Client: Which surface of the target does this minibinder cover? The target is a GLPGLI family protein from Gillisia.

Target sequence: MKTYKYFLLFLIMISFSGYAQNKNIAHKPLIINILIDAEKNVYIEEYKTSNEKVIPSIQKIVNNTPSNKHEGVIYRIFADGSLQHGVIMDVDQLLLEAYQPIKTKTEKYLLDLKENDLDGPDWTKKLNKLDLKASRIN

Starting binder: MKKEKEQIYRFYEDMRLIKKGKSRYLNITIEIISETDDEDEIIEKLKEKKKEIKDKLRDVPLDADFDKIAEKLKDVDVEVDEEYYPPYSLN

The predicted pose of the binder on its target:
Amino acid sequence: MKTYKYFLLFLIMISFSGYAQNKNIAHKPLIINILIDAEKNVYIEEYKTSNEKVIPSIQKIVNNTPSNKHEGVIYRIFADGSLQHGVIMDVDQLLLEAYQPIKTKTEKYLLDLKENDLDGPDWTKKLNKLDLKASRIN
Amino acid sequence: MKKEKEQIYRFYEDMRLIKKGKSRYLNITIEIISETDDEDEIIEKLKEKKKEIKDKLRDVPLDADFDKIAEKLKDVDVEVDEEYYPPYSLN
């Protein structure tokens, strides 16, 4: 009795393990960082980008990224806390018009850019210093 | 497989206000009901819902109280939730 019970459980575990290994080949999402300062200036990565250039700028980034190296997109928007929702959502709309695969996520970080050392030209390099870990995991 | 069964697709809008080392999360859950799995149709319905949310919130400050945001969205068919991190101590 005990021997074949363990044999049956072993067969089940092998099947699940093999199945899971075969289907979990997934690419990371394309991450695009956007900053909106208190004066409503938009920066896509390191480049100041007028509203009329948002769509072509995003499309250029997507086209320069090998399609076999990413699955979906994460837009990370760092916006000055003095703004109104409409300002951020207008930019969000342009991002989605440019590129919105089914696996699209938009993350909005609403903060005082000056207080968080994001008001300079090297803001993208300073994102690693932000404490973003506490709430995104949920 | 049923070809015309209603399906519910859920999309989440996360907004994180960061002040003095504390975070407030505003989460908006958007449910799209579709009788197809046509991704282009689902995305178009999502765009329409997002435009509705944007129109309601256009002039609302980013740091507005949750109650004001929830009131602005009461006639929009979305779920709105708030969380704080680190969590409040409940004594």
């Amino acid at each position: 009795m005990k021997t074949y019970k363990y044999f049956l459980l072993f067969l089940i575990m092998i099947s699940f393990s093999g199945y899971a290994q075969n289907k979990n080949i997934a690419h990371k999402p394309l991450i695009i960082n956007i900053l909106i300062d208190a004066e409503k200036n938009v920066y896509i990565e390191e480049y100041k980008t007028s509203n009329e250039k948002v769509i072509p700028s995003i499309q250029k980034i997507v086209n320069n990224t090998p399609s076999n190296k990413h699955e979906g997109v994460i837009y990370r928007i760092f916006a000055d806390g003095s703004l109104q929702h409409g300002v951020i959502m207008d930019v969000d709309q342009l991002l989605l018009e440019a590129y919105q695969p089914i696996k699209t996520k938009t993350e909005k970080y609403l903060l005082d850019l000056k207080e968080n050392d994001l008001d300079g030209p090297d803001w993208t390099k300073k994102l690693n210093k932000l404490d973003l870990k506490a709430s995104r995991i949920n | 497989m049923k070809k015309e069964k209603e399906q519910i697709y859920r999309f989440y809008e996360d907004m994180r206000l960061i002040k003095k080392g504390k975070s407030r999360y505003l989460n908006i859950t958007i449910e799209i009901i579709s009788e197809t799995d046509d991704e282009d149709e689902i995305i178009e319905k999502l765009k329409e819902k997002k435009k509705e949310i944007k129109d309601k919130l256009r002039d609302v400050p980013l740091d507005a109280d949750f109650d004001k945001i929830a009131e602005k969205l009461k006639d929009v068919d979305v779920e709105v939730d708030e969380e704080y991190y680190p969590p409040y101590s409940l004594n």

Consultant: It covers an exposed strand around target K108 and L110, the neighboring helix from H85 to E97, and the loops beside them. The binder's first strand pairs with that strand, while its first helix and the following loop lie along the target helix. All structures and effects on binding here are computed, not measured. Each mutant is compared with the incumbent, the best design so far.

Client: What happens with D to T at position 14 and L to V at position 62 of the binder?

Consultant: This mutant is expected to be a stronger binder and becomes the incumbent. In the binder's loop, V62 keeps leucine's backbone hydrogen bond to target L83 and most of its packing, giving up target I88. On the strand, T14 loses a backbone bond to target K108. Valine may fit the site better, or threonine's preference for strands may help.

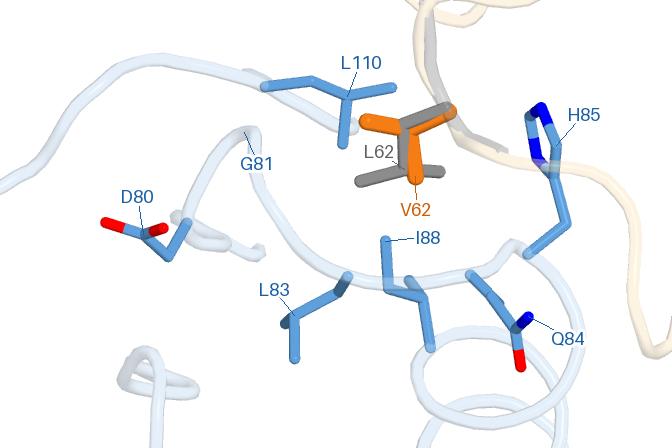
L to V at position 62 near target L83, H85 and L110, with the old side chain gray, the new orange and target residues blue. Each close-up shows one of several predicted models, with close polar atoms joined by dashes; the text follows the consensus of the predictions, so the two can differ.

Client: And I to Y at position 43 with P to L at position 61?

Consultant: A much weaker binder is expected. The helix residue I43 rests against target Q100 and I102, whereas tyrosine finds no steady contact and the binder shifts. Position 61 only grazes the target either way, though removing proline may loosen its loop.

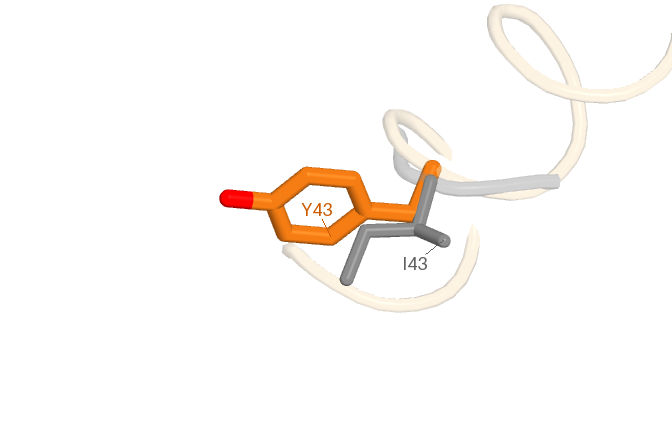
I to Y at position 43, with no target residue close enough to draw.

Client: How about E to D at position 4, K to R at position 54 and R to E at position 58?

Consultant: Predicted binding is about the same. R54 keeps the helix's salt bridge to target D90 but drops a hydrogen bond to target Q93. E58 loses its own bridge to D90 while retaining the backbone bond to target G86, so one bridge may suffice. Position 4 stays off the interface.

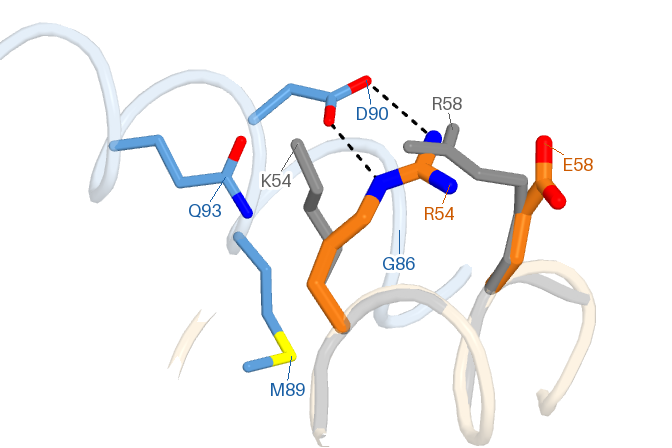
K to R at position 54 and R to E at position 58, near target G86, D90 and Q93.

Client: What of Y to F at position 25, N to H at position 27 and E to I at position 83?

Consultant: Little change in binding is expected. The binder shifts, position 25 on its second strand leaves target R136, and loop position 83 leaves target I137. Those contacts look dispensable. Position 27 has no steady partner before or after.

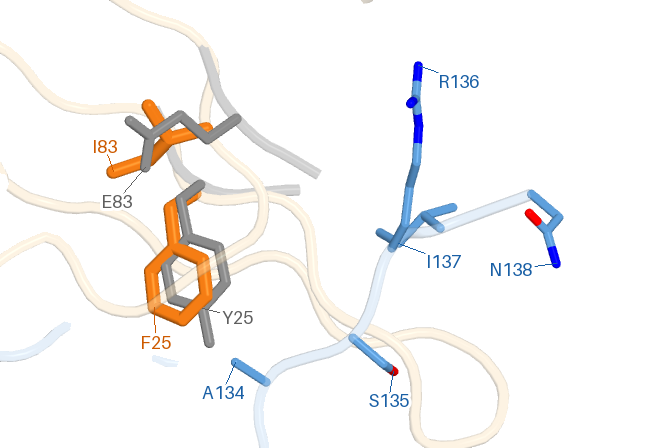
Y to F at position 25 and E to I at position 83, near target R136 and I137.

Client: Suppose we make L to E at position 17 and E to Q at position 39.

Consultant: The mutant should bind about as well. E17 gives up most of leucine's hydrophobic contact with target L110, while Q39 still meets target I102. The shifted binder gains backbone bonds to target T106, which may compensate.

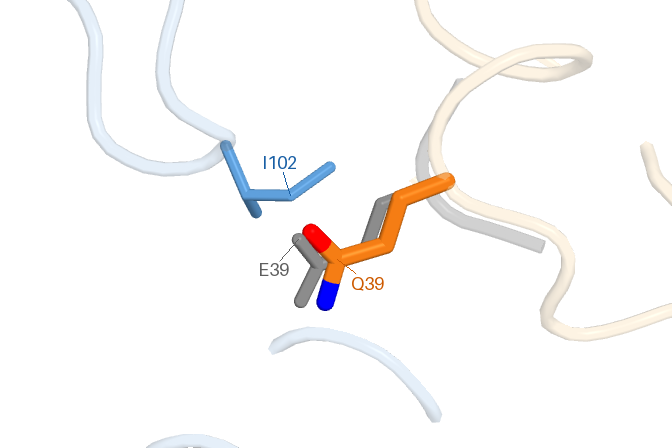
E to Q at position 39, beside target I102.

Client: And L to V at position 46 with E to Y at position 83?

Consultant: No real difference is predicted. Either side chain at helix position 46 just brushes target Q100, and Y83 trades target I137 for a glancing touch on target N138.

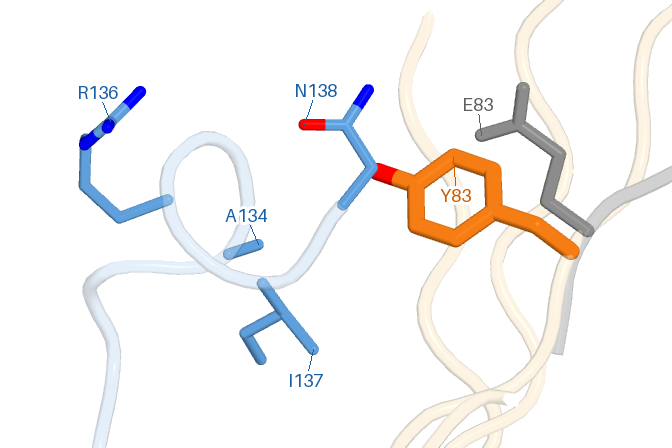
E to Y at position 83, near target I137 and N138.

Client: What about I to Q at position 18 and V to I at position 60?

Consultant: Expected binding holds level. Q18 loses packing against target L111 but keeps its backbone bond to target L110, which may matter more. In the loop, I60 preserves both of valine's interactions with target H85, packing and a backbone bond.

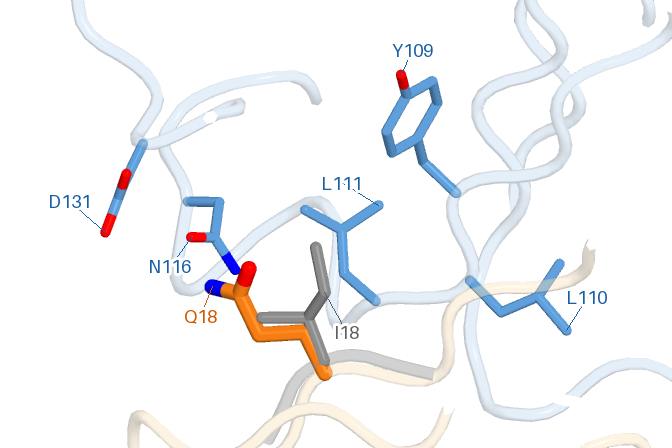
I to Q at position 18, beside target L110 and L111.

Client: How does E to M at position 13 fare with E to A at position 83?

Consultant: It is predicted to match the incumbent. Methionine removes the strand's salt bridge to target K108 but also a like charge near target D92, so the effects may cancel. A83 lets go of target I137, and the binder shifts, parting its I43 from the target.

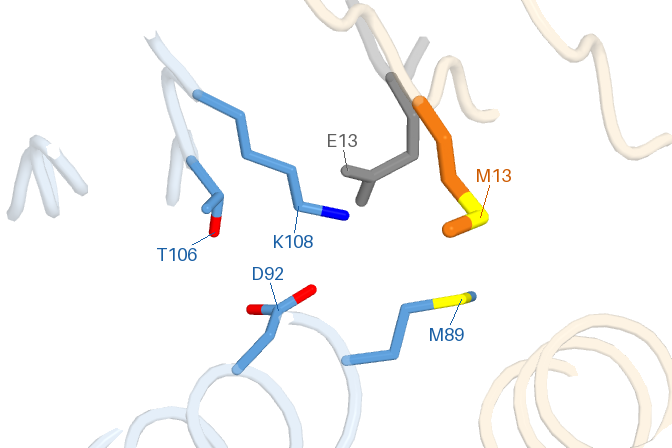
E to M at position 13, near target D92 and K108.

Client: And V to L at position 62 with F to P at position 66?

Consultant: That is expected to be a weaker binder. L62 reaches target I88 again but loses the backbone bond to target L83. Position 66 makes no steady contact, though proline could disturb the binder's second helix and the loop before it.

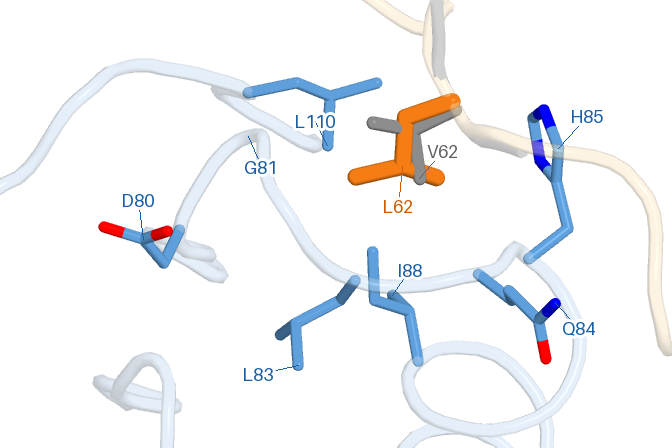
V to L at position 62, near target L83, H85 and I88.

Client: What comes of T to L at position 14, I to H at position 18 and Y to W at position 25?

Consultant: Predicted binding is far weaker. L14 gains a backbone bond to target K108, H18 loses packing against target L111, and W25 moves from target R136 to A134. Glutamine at 18 loses the same packing harmlessly, so the contacts leave this drop unexplained.

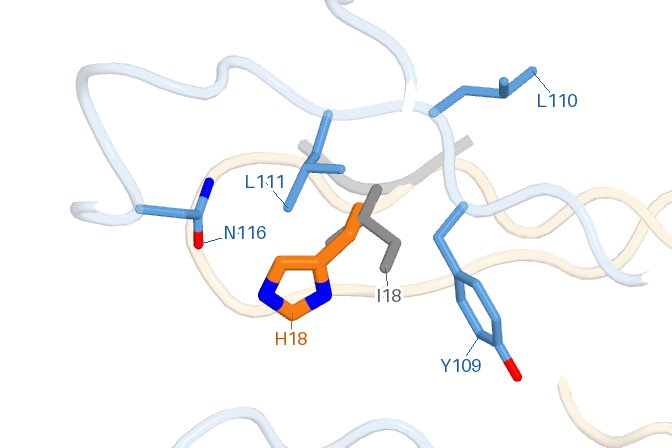
I to H at position 18, beside target L110 and L111.

Client: How about E to V at position 13 and R to L at position 16?

Consultant: The prediction is a weaker binder. V13 loses the bridge to target K108, as the tolerated methionine does. L16 keeps the strand pairing and contact with target Y109 but cannot hydrogen bond to the backbone of target D131. Arginine's long polar side chain may suit this spot better, though valine could share the blame.

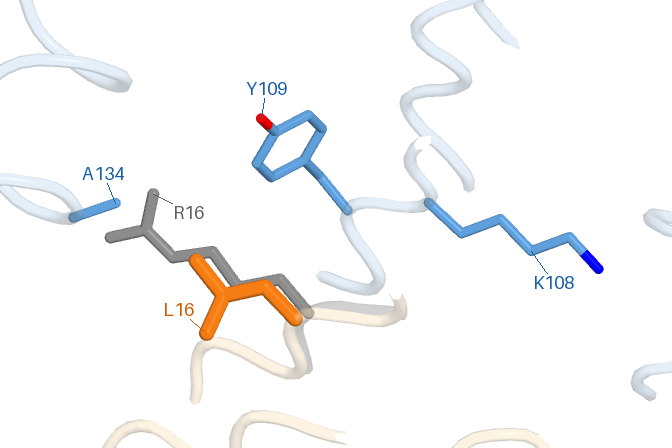
R to L at position 16, near target K108 and Y109.

Client: And E to Q at position 39, K to A at position 50 and I to F at position 53?

Consultant: These helix substitutions leave expected binding about unchanged. A50 no longer reaches target L96, while Q39 stays against target I102 and F53 against target M89. The binder shifts and forms backbone bonds to target T106, perhaps offsetting the loss.

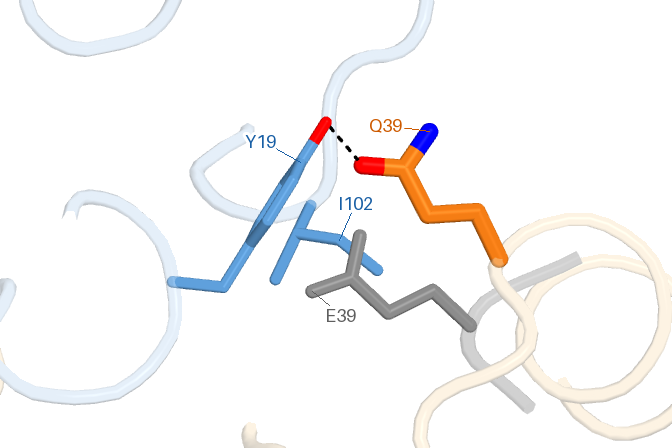
E to Q at position 39, near target Y19 and I102.

Client: What about T to D at position 14, N to D at position 27 and V to L at position 62?

Consultant: This is expected to be a much weaker binder. Yet both aspartates form salt bridges with target R136, D14 regains its backbone bond to target K108, and L62 swaps target G81 for I88. Added contacts evidently guarantee nothing. The result fits a preference for the incumbent's T14 and V62, but D27 confounds it.

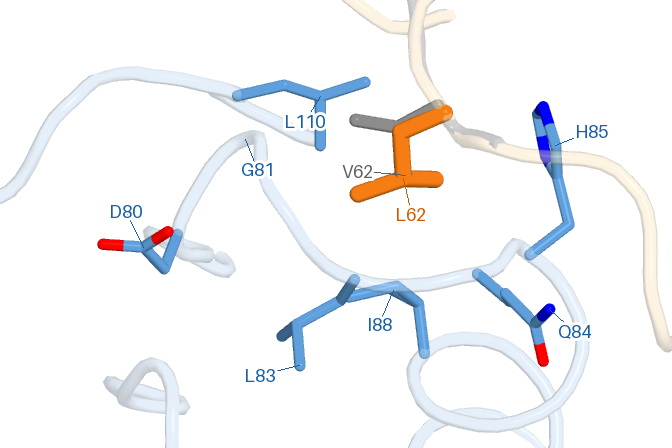
V to L at position 62, near target G81, L83 and I88.

Client: And L to F at position 57, V to A at position 60 and E to A at position 83?

Consultant: A stronger binder is expected, and it becomes the incumbent. F57 spans target H85 and M89, where leucine meets only H85. A60 gives up packing against H85 but keeps the backbone bond, and A83 leaves target I137. An aromatic ring suits histidine and methionine neighbors, and alanine may make room for it, though no mutant separates these substitutions.

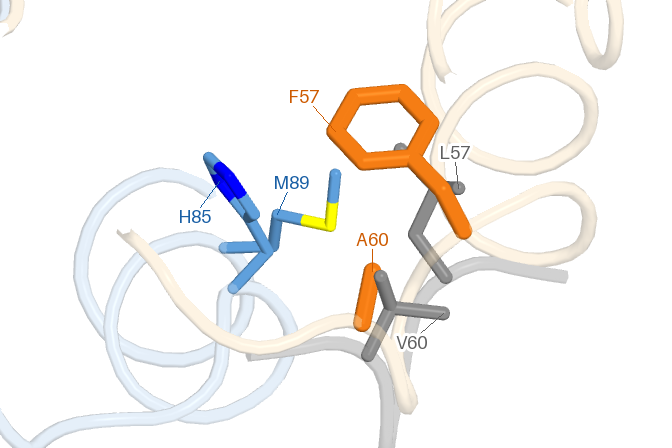
L to F at position 57 and V to A at position 60, beside target H85 and M89.

Client: What happens with R to L at position 24 and Y to R at position 25?

Consultant: Binding is predicted to be much weaker. Y25 now lies against target I137, which arginine fails to hold, and binder F57 loses target H85. Position 24 makes no steady contact. Since phenylalanine at 25 is tolerated without target contact, a disturbed binder strand is a possible cause.

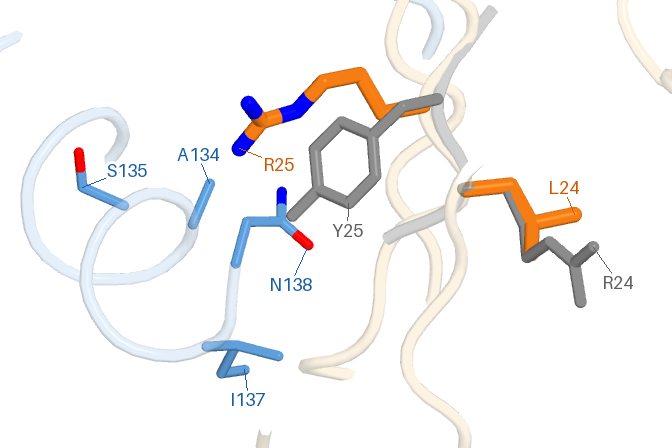
R to L at position 24 and Y to R at position 25, near target S135 and I137.

Client: How about Y to W at position 25, K to E at position 47 and R to N at position 58?

Consultant: This one is expected to bind more weakly. W25 leaves target I137, N58 loses the bridge to target D90, and E47 gains a hydrogen bond to target Q100. The binder shifts, breaking its K50 bridge to target D92. Removing positive charge beside an acidic helix may hurt, but glutamate at 58 is tolerated earlier, so the cause is uncertain.

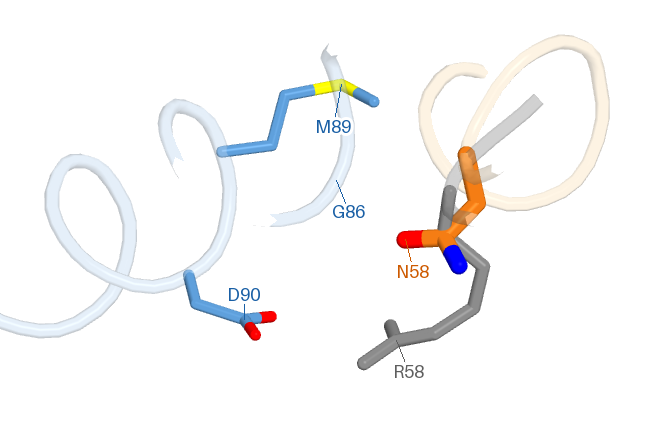
R to N at position 58, near target G86 and D90.

Client: And M to Q at position 15 with K to R at position 54?

Consultant: The expectation is a far weaker binder. Q15 still touches target K108 and L110, but puts a polar amide against hydrophobic surface. R54 keeps target M89 and D90 while losing Q93. Because R54 appears harmless in an earlier mutant, glutamine is the likelier cause.

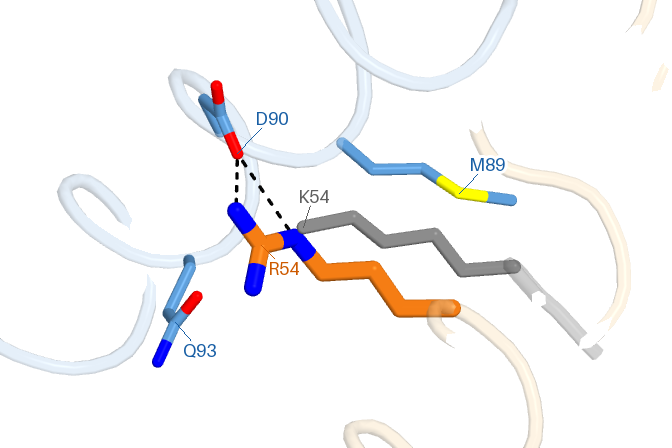
K to R at position 54, near target M89, D90 and Q93.

Client: What of I to Y at position 18, E to V at position 39 and I to Q at position 43?

Consultant: Predicted binding falls sharply. Y18 touches target L111 but loses the backbone bond to target L110. V39 leaves target I102, Q43 leaves target Q100, and the binder shifts. Strand and helix both lose contacts, so either could be responsible.

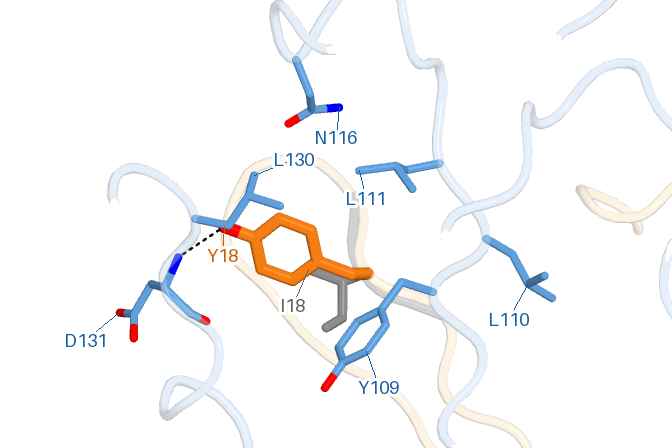
I to Y at position 18, near target L110 and L111.

Client: And D to P at position 59 with N to I at position 91?

Consultant: It is expected to be a much weaker binder, with a placement too uncertain to read contacts from. The backbone of D59 hydrogen bonds to target Q84, and proline, which lacks an amide hydrogen, could disrupt that loop. The terminal N91 has no steady contact to lose.

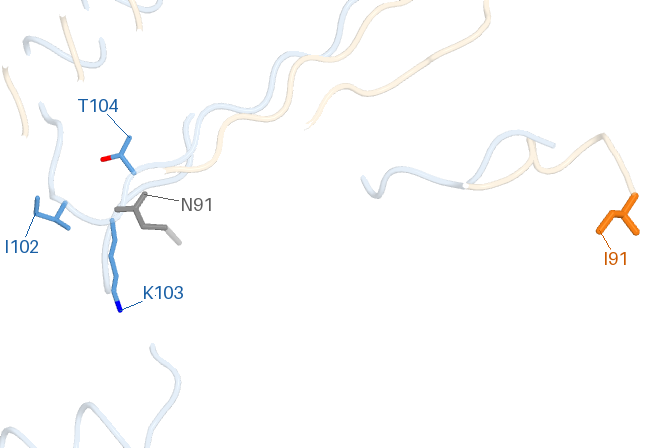
N to I at position 91, laid onto the incumbent's pose near target I102, K103 and T104.

Client: Which design comes out best?

Consultant: The one carrying T14, F57, A60, V62 and A83. It has a confidently modelled interface and is expected to be a much stronger binder than the start.

Final binder: MKKEKEQIYRFYETMRLIKKGKSRYLNITIEIISETDDEDEIIEKLKEKKKEIKDKFRDAPVDADFDKIAEKLKDVDVEVDEAYYPPYSLN

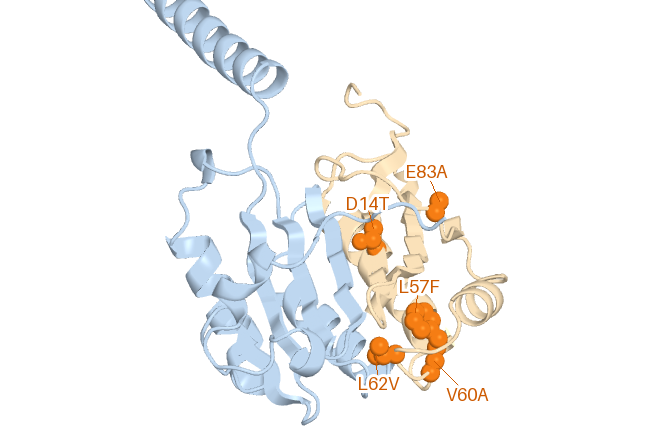
The final complex, with the target pale blue, the binder pale orange and side chains changed from the start as orange spheres.

Client: So what does this target want from a binder?

Consultant: The predictions favor a strand, binder positions 12 to 18, that pairs with the backbone of target T106, K108 and L110, with threonine at 14, hydrophobic methionine at 15 and arginine at 16. They also favor a loop that bonds through its backbone to target L83 through G86, with aromatic F57 over target H85 and M89, small A60 and compact V62. On the binder's helix, they favor I43 against target Q100 and a positive side chain at 54 facing target D90. Binder position 83 tolerates varied chemistry.

Predicted binding suffers in mutants with proline at 59 or 66, leucine at 62, glutamine at 15, rings at 18, tryptophan or arginine at 25, or a replacement for I43. These substitutions all come with others, so each warning is an inference.